# Side-chain swaps in a minibinder for a Psychrobacter helix-turn-helix regulator

The target was a helix-turn-helix transcriptional regulator from Psychrobacter.

Target sequence: MSNSSSIQSVHLKRIEHYVYLHLENPALTPAMVAAACHISVRYLHKLFAELPYSFSEWVKELRLKQANHILKTKSYVTIDEVAHRVGYGDQGYFSRIYKQHFGYTPRDTPSTSTSTSTSTSTR

Starting binder: QSPLARFLNYYVFFKFIDIKDKVRESGASKEEAKKYAKEFYKETGDEELYLILLEELLKIVKENQ

Structure prediction before any mutation:
Amino acid sequence: MSNSSSIQSVHLKRIEHYVYLHLENPALTPAMVAAACHISVRYLHKLFAELPYSFSEWVKELRLKQANHILKTKSYVTIDEVAHRVGYGDQGYFSRIYKQHFGYTPRDTPSTSTSTSTSTSTR
Amino acid sequence: QSPLARFLNYYVFFKFIDIKDKVRESGASKEEAKKYAKEFYKETGDEELYLILLEELLKIVKENQ
């Protein structure tokens, strides 16, 4: 009865897989994803109309969450390296939207790379 | 879980990027990369994403040589 729902789910899964693989590409666009998934750009945006974010908002969310994850778990990377790794070519822009999203700058991100914080034995 | 739930749950996403980063940073062997991809499949059940991850990991291994 909901064949269109099942078809929509298949396309969303394909979009998800493609975006995961290509997230670091700053040229990632709805057109590129739609072409790779063999759908129109119009249909791609229609699929996202049922979601709480647009395609571009979702990609931004993934990139920022990946950057936050990297900064929390790795101490050796620079902010510029993180920005480029998650698909942003402009560190200044990246830092601004990162702070807007998380409430702290990339530099001020609380780190979890100090692996001994949970079992400092004093017994 | 449904595709919509996955868009709201980043568990699979974080496992995917953690494995890629581990292979890139550690200089993992071809066999280690295959092992990590298989473990990803066992945890997520997503065969298509497993094959995508495996192909990407093998590319990273080759680039690291």

All structures and binding outcomes here were predicted by computer, and none was measured.

## Round 1: Phe14 to Trp and Ile17 to Glu

Swapping Phe14 to Trp and Ile17 to Glu in the binder's second helix was expected to hurt, so the starting design stayed the baseline. Phe14 had rested against the target's Lys65 and His69, and Ile17 against its Gln66. The variant could not be placed reliably. Either the bulkier ring or the new charge may have fitted poorly.

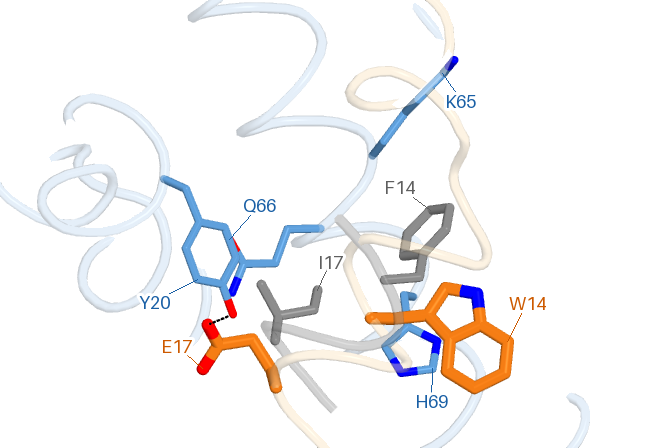
Phe14 to Trp and Ile17 to Glu, with old side chains gray, new ones orange, and target Tyr20, Lys65, Gln66 and His69 blue. The close-ups each come from a single predicted structure, whose polar contacts are dashed; the text goes by what most predictions agree on, which may be fewer bonds.

## Round 2: Glu48 to Tyr and Leu49 to Gln

Glu48 to Tyr with Leu49 to Gln, in the fourth helix, was also expected to hurt and was dropped. Glu48 had only grazed target His17, while Leu49 lay against target His17 and Tyr20. A polar amide may have covered those rings less well than leucine, though the variant's placement was uncertain and either swap could have been responsible.

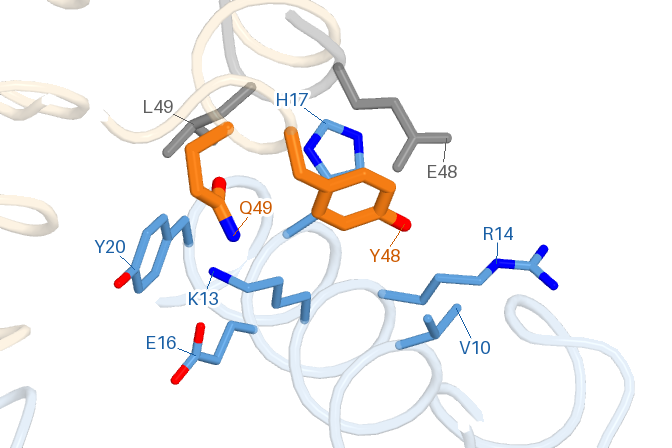
Glu48 to Tyr and Leu49 to Gln near target Lys13, His17 and Tyr20.

## Round 3: Tyr10 to Phe

Tyr10 to Phe, in the second helix, was expected to make little difference and was not kept. The tyrosine had packed against target Glu61, Leu62 and Lys65. Phenylalanine retains the ring without the hydroxyl, so the hydroxyl seemed dispensable at this stage, although no dependable model of the complex emerged.

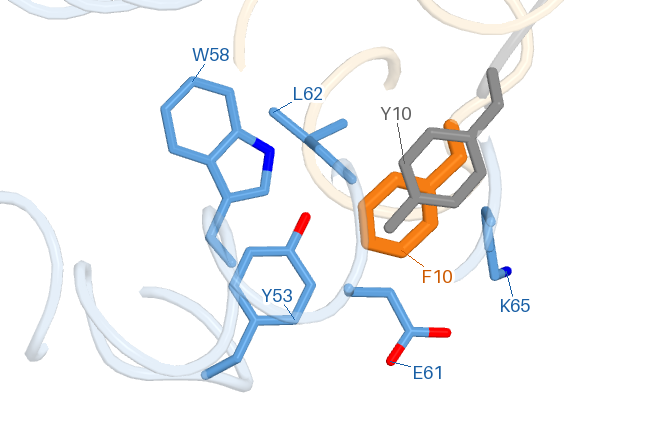
Tyr10 to Phe beside target Glu61, Leu62 and Lys65.

## Round 4: Phe7 to Met and Tyr10 to Phe

Combining Phe7 to Met with Tyr10 to Phe left expected binding about level, and the baseline stood. In the first helix, Phe7 had sat among target Leu12, Glu16, Phe48, Leu51 and Trp58. Methionine is a plausible substitute on such a largely hydrophobic patch, but its position could not be established.

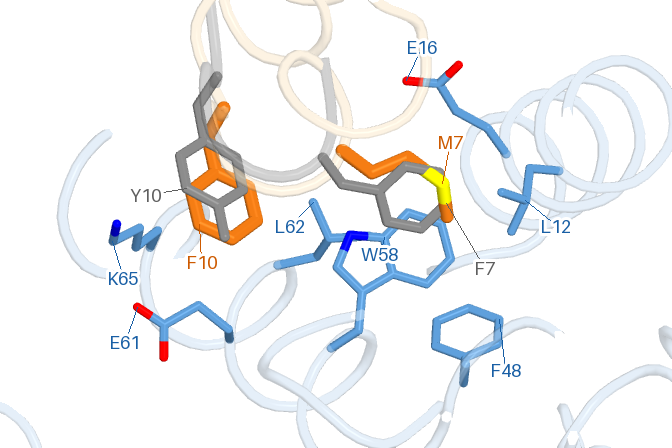
Phe7 to Met and Tyr10 to Phe with target Leu12, Phe48, Trp58 and Leu62.

## Round 5: Arg6 to Tyr

Arg6 to Tyr, in the first helix, was expected neither to help nor to hurt, so arginine stayed. Its positive charge had been close to that of target Lys13. Tyrosine should have removed any repulsion, but without a trustworthy pose, the lack of benefit went unexplained.

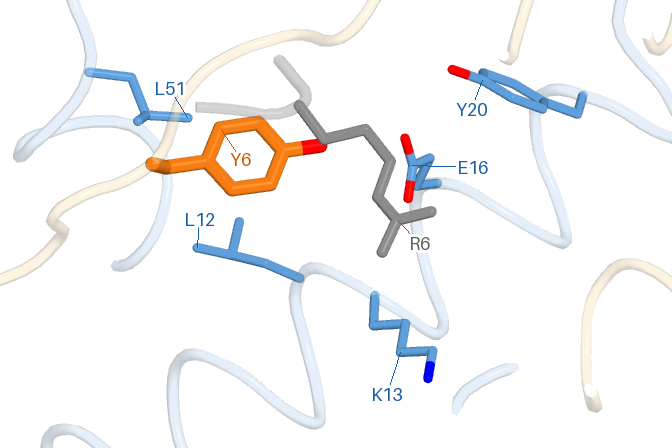
Arg6 to Tyr, overlaid on the earlier pose, near target Lys13 and Glu16.

## Round 6: Ile17 to Met

Ile17 to Met was expected to help greatly and became part of the baseline. Isoleucine had touched target Gln66; methionine kept that contact and also reached target Leu23. Its longer, unbranched chain probably gave access to hydrophobic surface that isoleucine missed.

Elsewhere, binder Arg24 no longer sat near the like charge of target Arg85, which may have contributed. The gain came despite binder Asp21 losing its packing against target Lys74, and binder Asp46 its hydrogen bond to target His17.

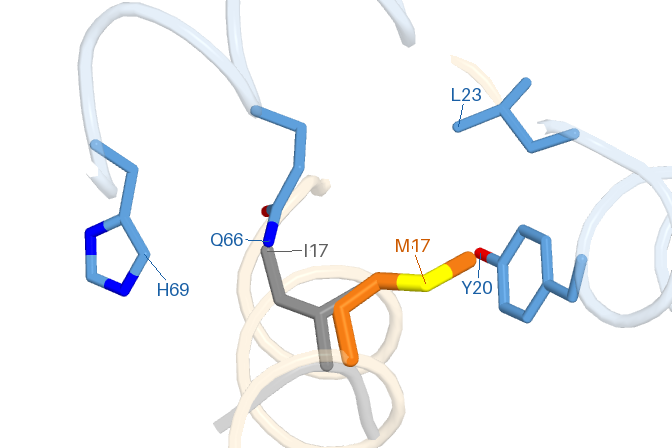
Ile17 to Met with target Tyr20, Leu23, Gln66 and His69.

## Round 7: Phe7 to Trp

No real change was expected from Phe7 to Trp, and it was set aside. In this baseline, Phe7 contacted target Leu12, Phe48, Leu51 and Trp58. Tryptophan kept only Trp58 of these, while packing against target Glu16 and hydrogen bonding to it. The new polar interaction may have roughly offset the lost hydrophobic contact.

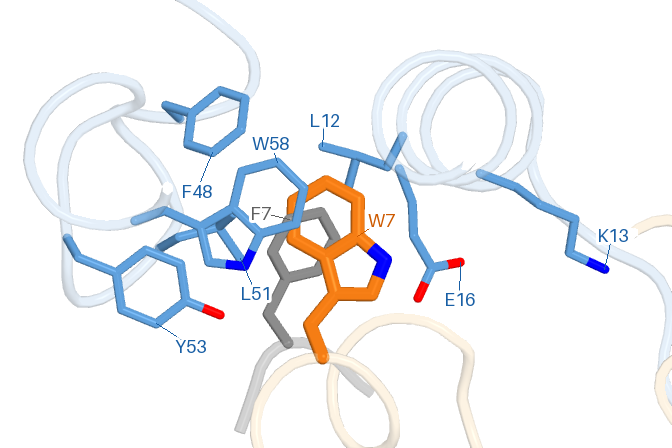
Phe7 to Trp among target Leu12, Glu16, Phe48, Leu51 and Trp58.

## Round 8: Asp21 to Glu and Leu49 to Gln

Together, Asp21 to Glu and Leu49 to Gln were expected to hurt badly, and both were discarded. Asp21, in the second helix, had formed salt bridges with target Lys74 and Arg85, while Leu49 covered target His17 and Tyr20. No reliable arrangement was found for the variant. Gln49 had now appeared in both this setback and round 2, which cast suspicion on it without isolating it.

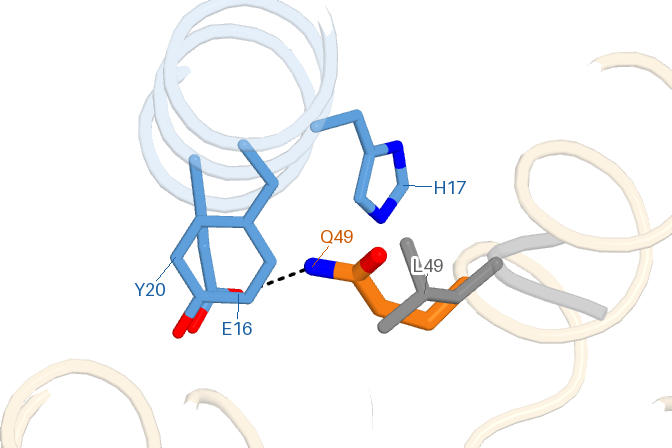
Leu49 to Gln beside target Glu16, His17 and Tyr20.

## Round 9: Phe7 to Lys and Asp46 to Ser

Phe7 to Lys plus Asp46 to Ser was expected to hurt, leaving the baseline unchanged. Phe7's hydrophobic packing disappeared, as did the salt bridge from Asp46, in a binder loop, to target Lys13. Neither replacement held a steady contact, although binder Lys20 gained a hydrogen bond to the backbone of target Tyr20. A charge facing a greasy patch, the lost ion pair, or both could have explained the decline.

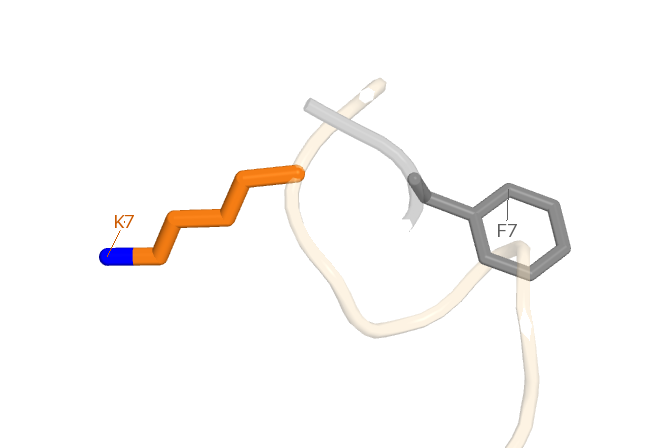
Phe7 to Lys, with the old binder overlaid on the new pose and no target residue near enough to draw.

## Round 10: Phe7 to Met and Ile52 to Val

Phe7 to Met with Ile52 to Val was expected to help, and both were carried forward. The contacts did not explain why. Met7 made no consistent contact where phenylalanine had been well packed, and the smaller Val52, in the fourth helix, touched target His17 and Leu21 just as isoleucine had. Neither swap could be credited alone.

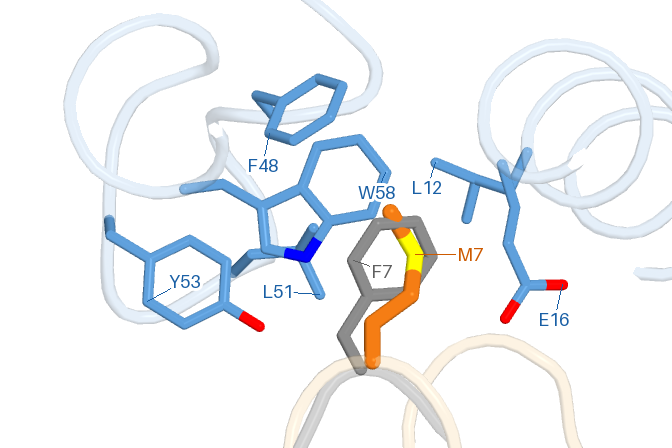
Phe7 to Met with target Leu12, Phe48, Leu51 and Trp58.

## Round 11: Asp21 to Glu

On its own, Asp21 to Glu was expected to be neutral and was not adopted. The longer acid kept the salt bridge to target Arg85 but lost the one to target Lys74, and binder Met17 slipped off target Leu23. This tolerance pointed toward Gln49 as the main problem in round 8, although the baseline had since changed.

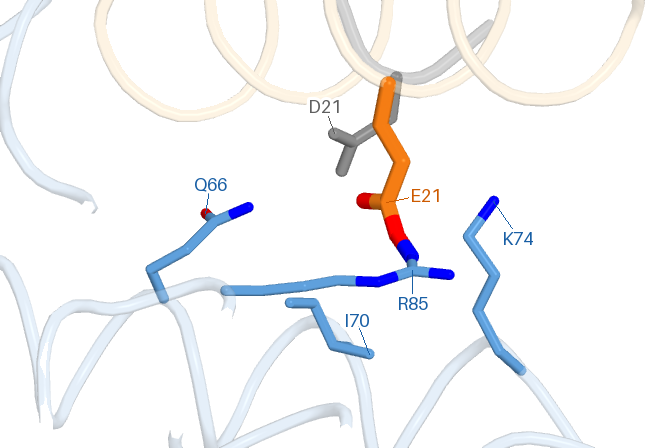
Asp21 to Glu near target Lys74 and Arg85.

## Round 12: Phe13 to Glu

Phe13 to Glu, in the second helix, was expected to hurt severely and was rejected. The ring had nestled among target Tyr20, Leu23, Leu62 and Gln66, and the variant had no convincing bound pose. Burying a carboxylate in that mostly nonpolar site would probably have stripped away its water without supplying a countercharge.

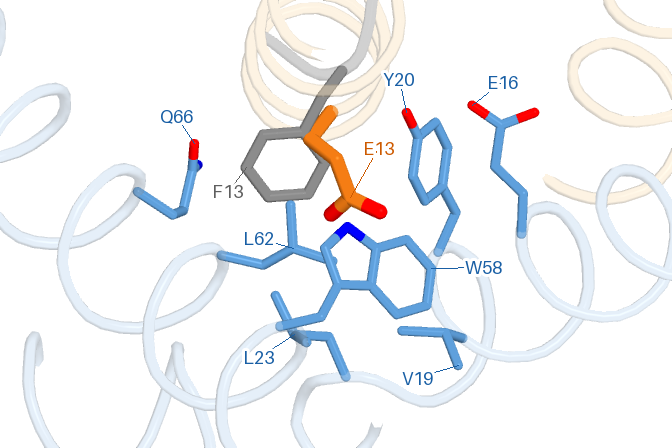
Phe13 to Glu, overlaid on the earlier pose, among target Tyr20, Leu23, Leu62 and Gln66.

## Round 13: Tyr10 to Arg and Glu48 to Asn

Changing Tyr10 to Arg and Glu48 to Asn was expected to hurt a great deal, so the baseline held. Tyr10 had hydrogen bonded to target Glu61 while packing there and against target Leu62 and Lys65. Glu48 had by now paired with target Lys13. The variant's contacts were too uncertain to read, but arginine may have been repelled by Lys65, and neutral asparagine could not have preserved the salt bridge.

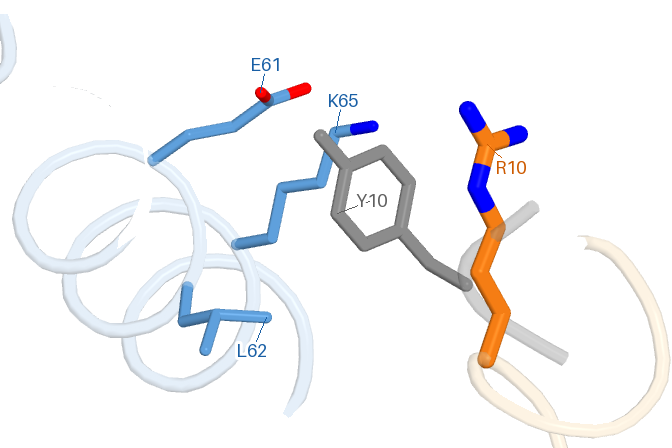
Tyr10 to Arg beside target Glu61, Leu62 and Lys65.

## Round 14: Pro3 to Ile and Leu4 to Met

Pro3 to Ile and Leu4 to Met, early in the first helix, were expected to help and joined the baseline. Neither old residue had a stable target contact in the preceding design. Afterward, Ile3 lay against target Ser9, Leu12 and Lys13, and Met4 against target Leu12, Glu50 and Leu51. The pair apparently extended the hydrophobic interface, with each swap's share unknown.

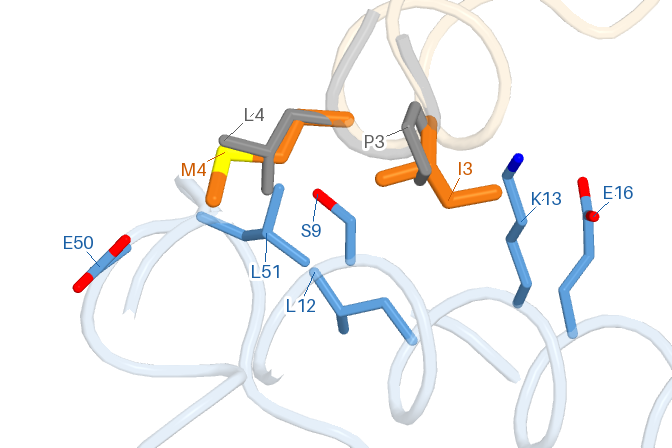
Pro3 to Ile and Leu4 to Met with target Ser9, Leu12, Lys13, Glu50 and Leu51.

## Round 15: Lys20 to Arg

In the second helix, Lys20 to Arg was expected to help and was retained. Lysine had donated a hydrogen bond to the backbone of target Leu21, whereas arginine formed a salt bridge with Glu24 in a target loop. Since the charge was unchanged, the benefit probably came from arginine's reach and its flat guanidinium group, which pairs well with carboxylates.

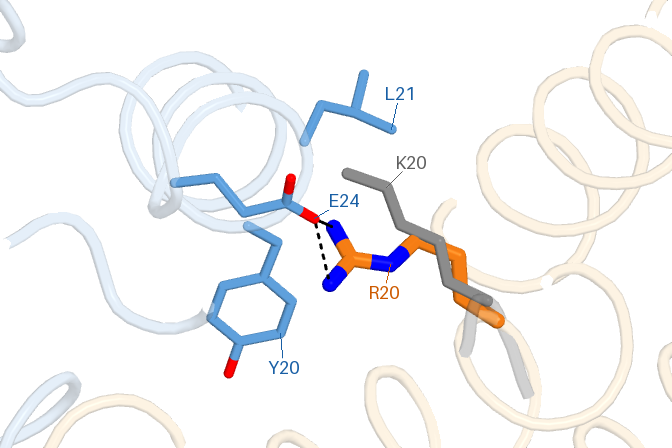
Lys20 to Arg near target Tyr20, Leu21 and Glu24.

## Round 16: Phe13 to Ala

Expected binding hardly moved with Phe13 to Ala, and phenylalanine remained. Alanine touched target Tyr20 but lost target Leu23, Leu62 and Gln66. New contacts elsewhere may have compensated: binder Met7 met target Glu16, binder Phe14 met target Gln66, and binder Arg20 hydrogen bonded to the backbone of target Tyr20. This suggested that round 12 reflected the added charge more than the missing ring.

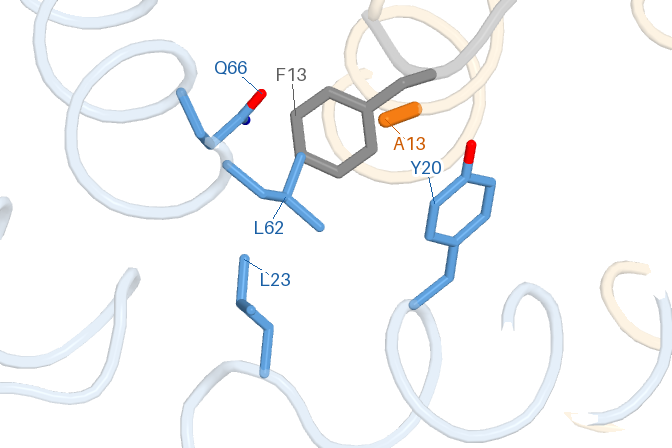
Phe13 to Ala among target Tyr20, Leu23, Leu62 and Gln66.

## Round 17: Glu56 to Asp

Glu56 to Asp, in the fourth helix, was expected to have essentially no effect and was left out. Both acids packed against target Leu21, so length seemed unimportant there. Binder Arg24 lost its salt bridge to target Glu24 without an evident cost.

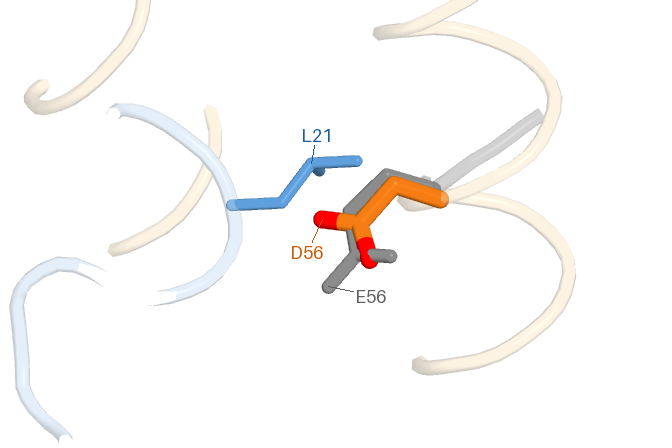
Glu56 to Asp beside target Leu21.

## Round 18: Arg6 to Asn and Arg24 to Glu

The pairing of Arg6 to Asn with Arg24 to Glu was expected to hurt, and both arginines stayed. Binder Arg6 had formed a salt bridge with target Glu16, and binder Arg24, in the second helix, with target Glu24. Asn6 merely brushed target Lys13, Glu16 and Tyr20, while the new glutamate found no lasting partner.

Binder Met4 also lost target Leu12, and binder Met7 lost its backbone hydrogen bond to target Trp58. Poorer charge matching was a likely cause, though the swaps were not separated.

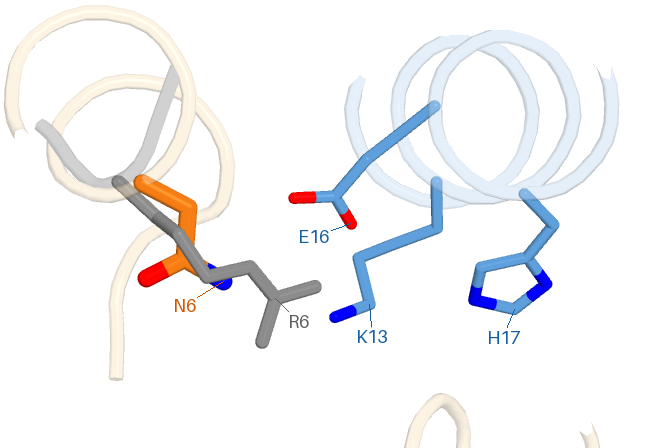
Arg6 to Asn near target Lys13, Glu16 and His17.

## The final design and what this target wants

The best design came from round 15 and was predicted to bind far better than the start. It carried Pro3 to Ile, Leu4 to Met, Phe7 to Met, Ile17 to Met, Lys20 to Arg and Ile52 to Val.

Final binder: QSIMARMLNYYVFFKFMDIRDKVRESGASKEEAKKYAKEFYKETGDEELYLVLLEELLKIVKENQ

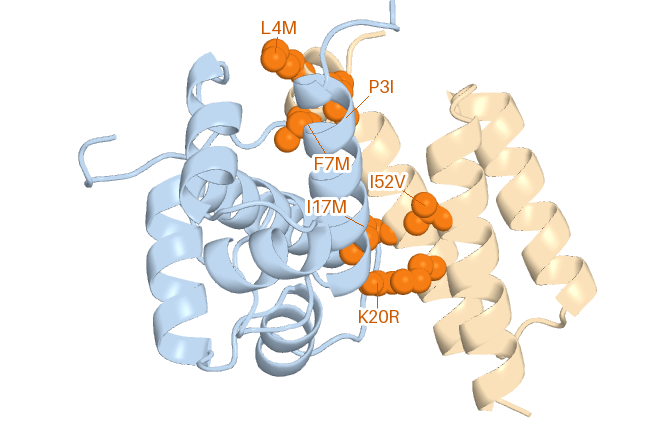
The final complex, with the target pale blue, the binder pale orange and the changed side chains as orange spheres.

The predictions favored broad hydrophobic coverage. On the binder's first helix, that meant Ile3 and Met4 around target Leu12, alongside Met7, which in the final model did pack against target Leu12, Phe48, Leu51 and Trp58. On the second helix, flexible Met17 reaching target Leu23 gave the clearest gain, while aromatic rings at binder positions 10 and 14 covered the target's Glu61 to His69 stretch. Binder position 13 accepted a large or small nonpolar residue. On the fourth helix, Leu49 and Val52 supplied aliphatic cover for target His17, Tyr20 and Leu21.

Around that packing, the predictions favored complementary charges, most clearly binder Arg20 facing target Glu24. The final model also paired binder Arg24 with that acid, binder Arg6 with target Glu16, binder Glu48 with target Lys13, and binder Glu25 with target Lys74 and Arg85.

The clearest thing to avoid was an acid at binder position 13. On the weaker evidence of paired swaps, the predictions also disfavored glutamine at 49, positive charges at 7 or 10, Trp14 together with Glu17, and replacing both Arg6 and Arg24.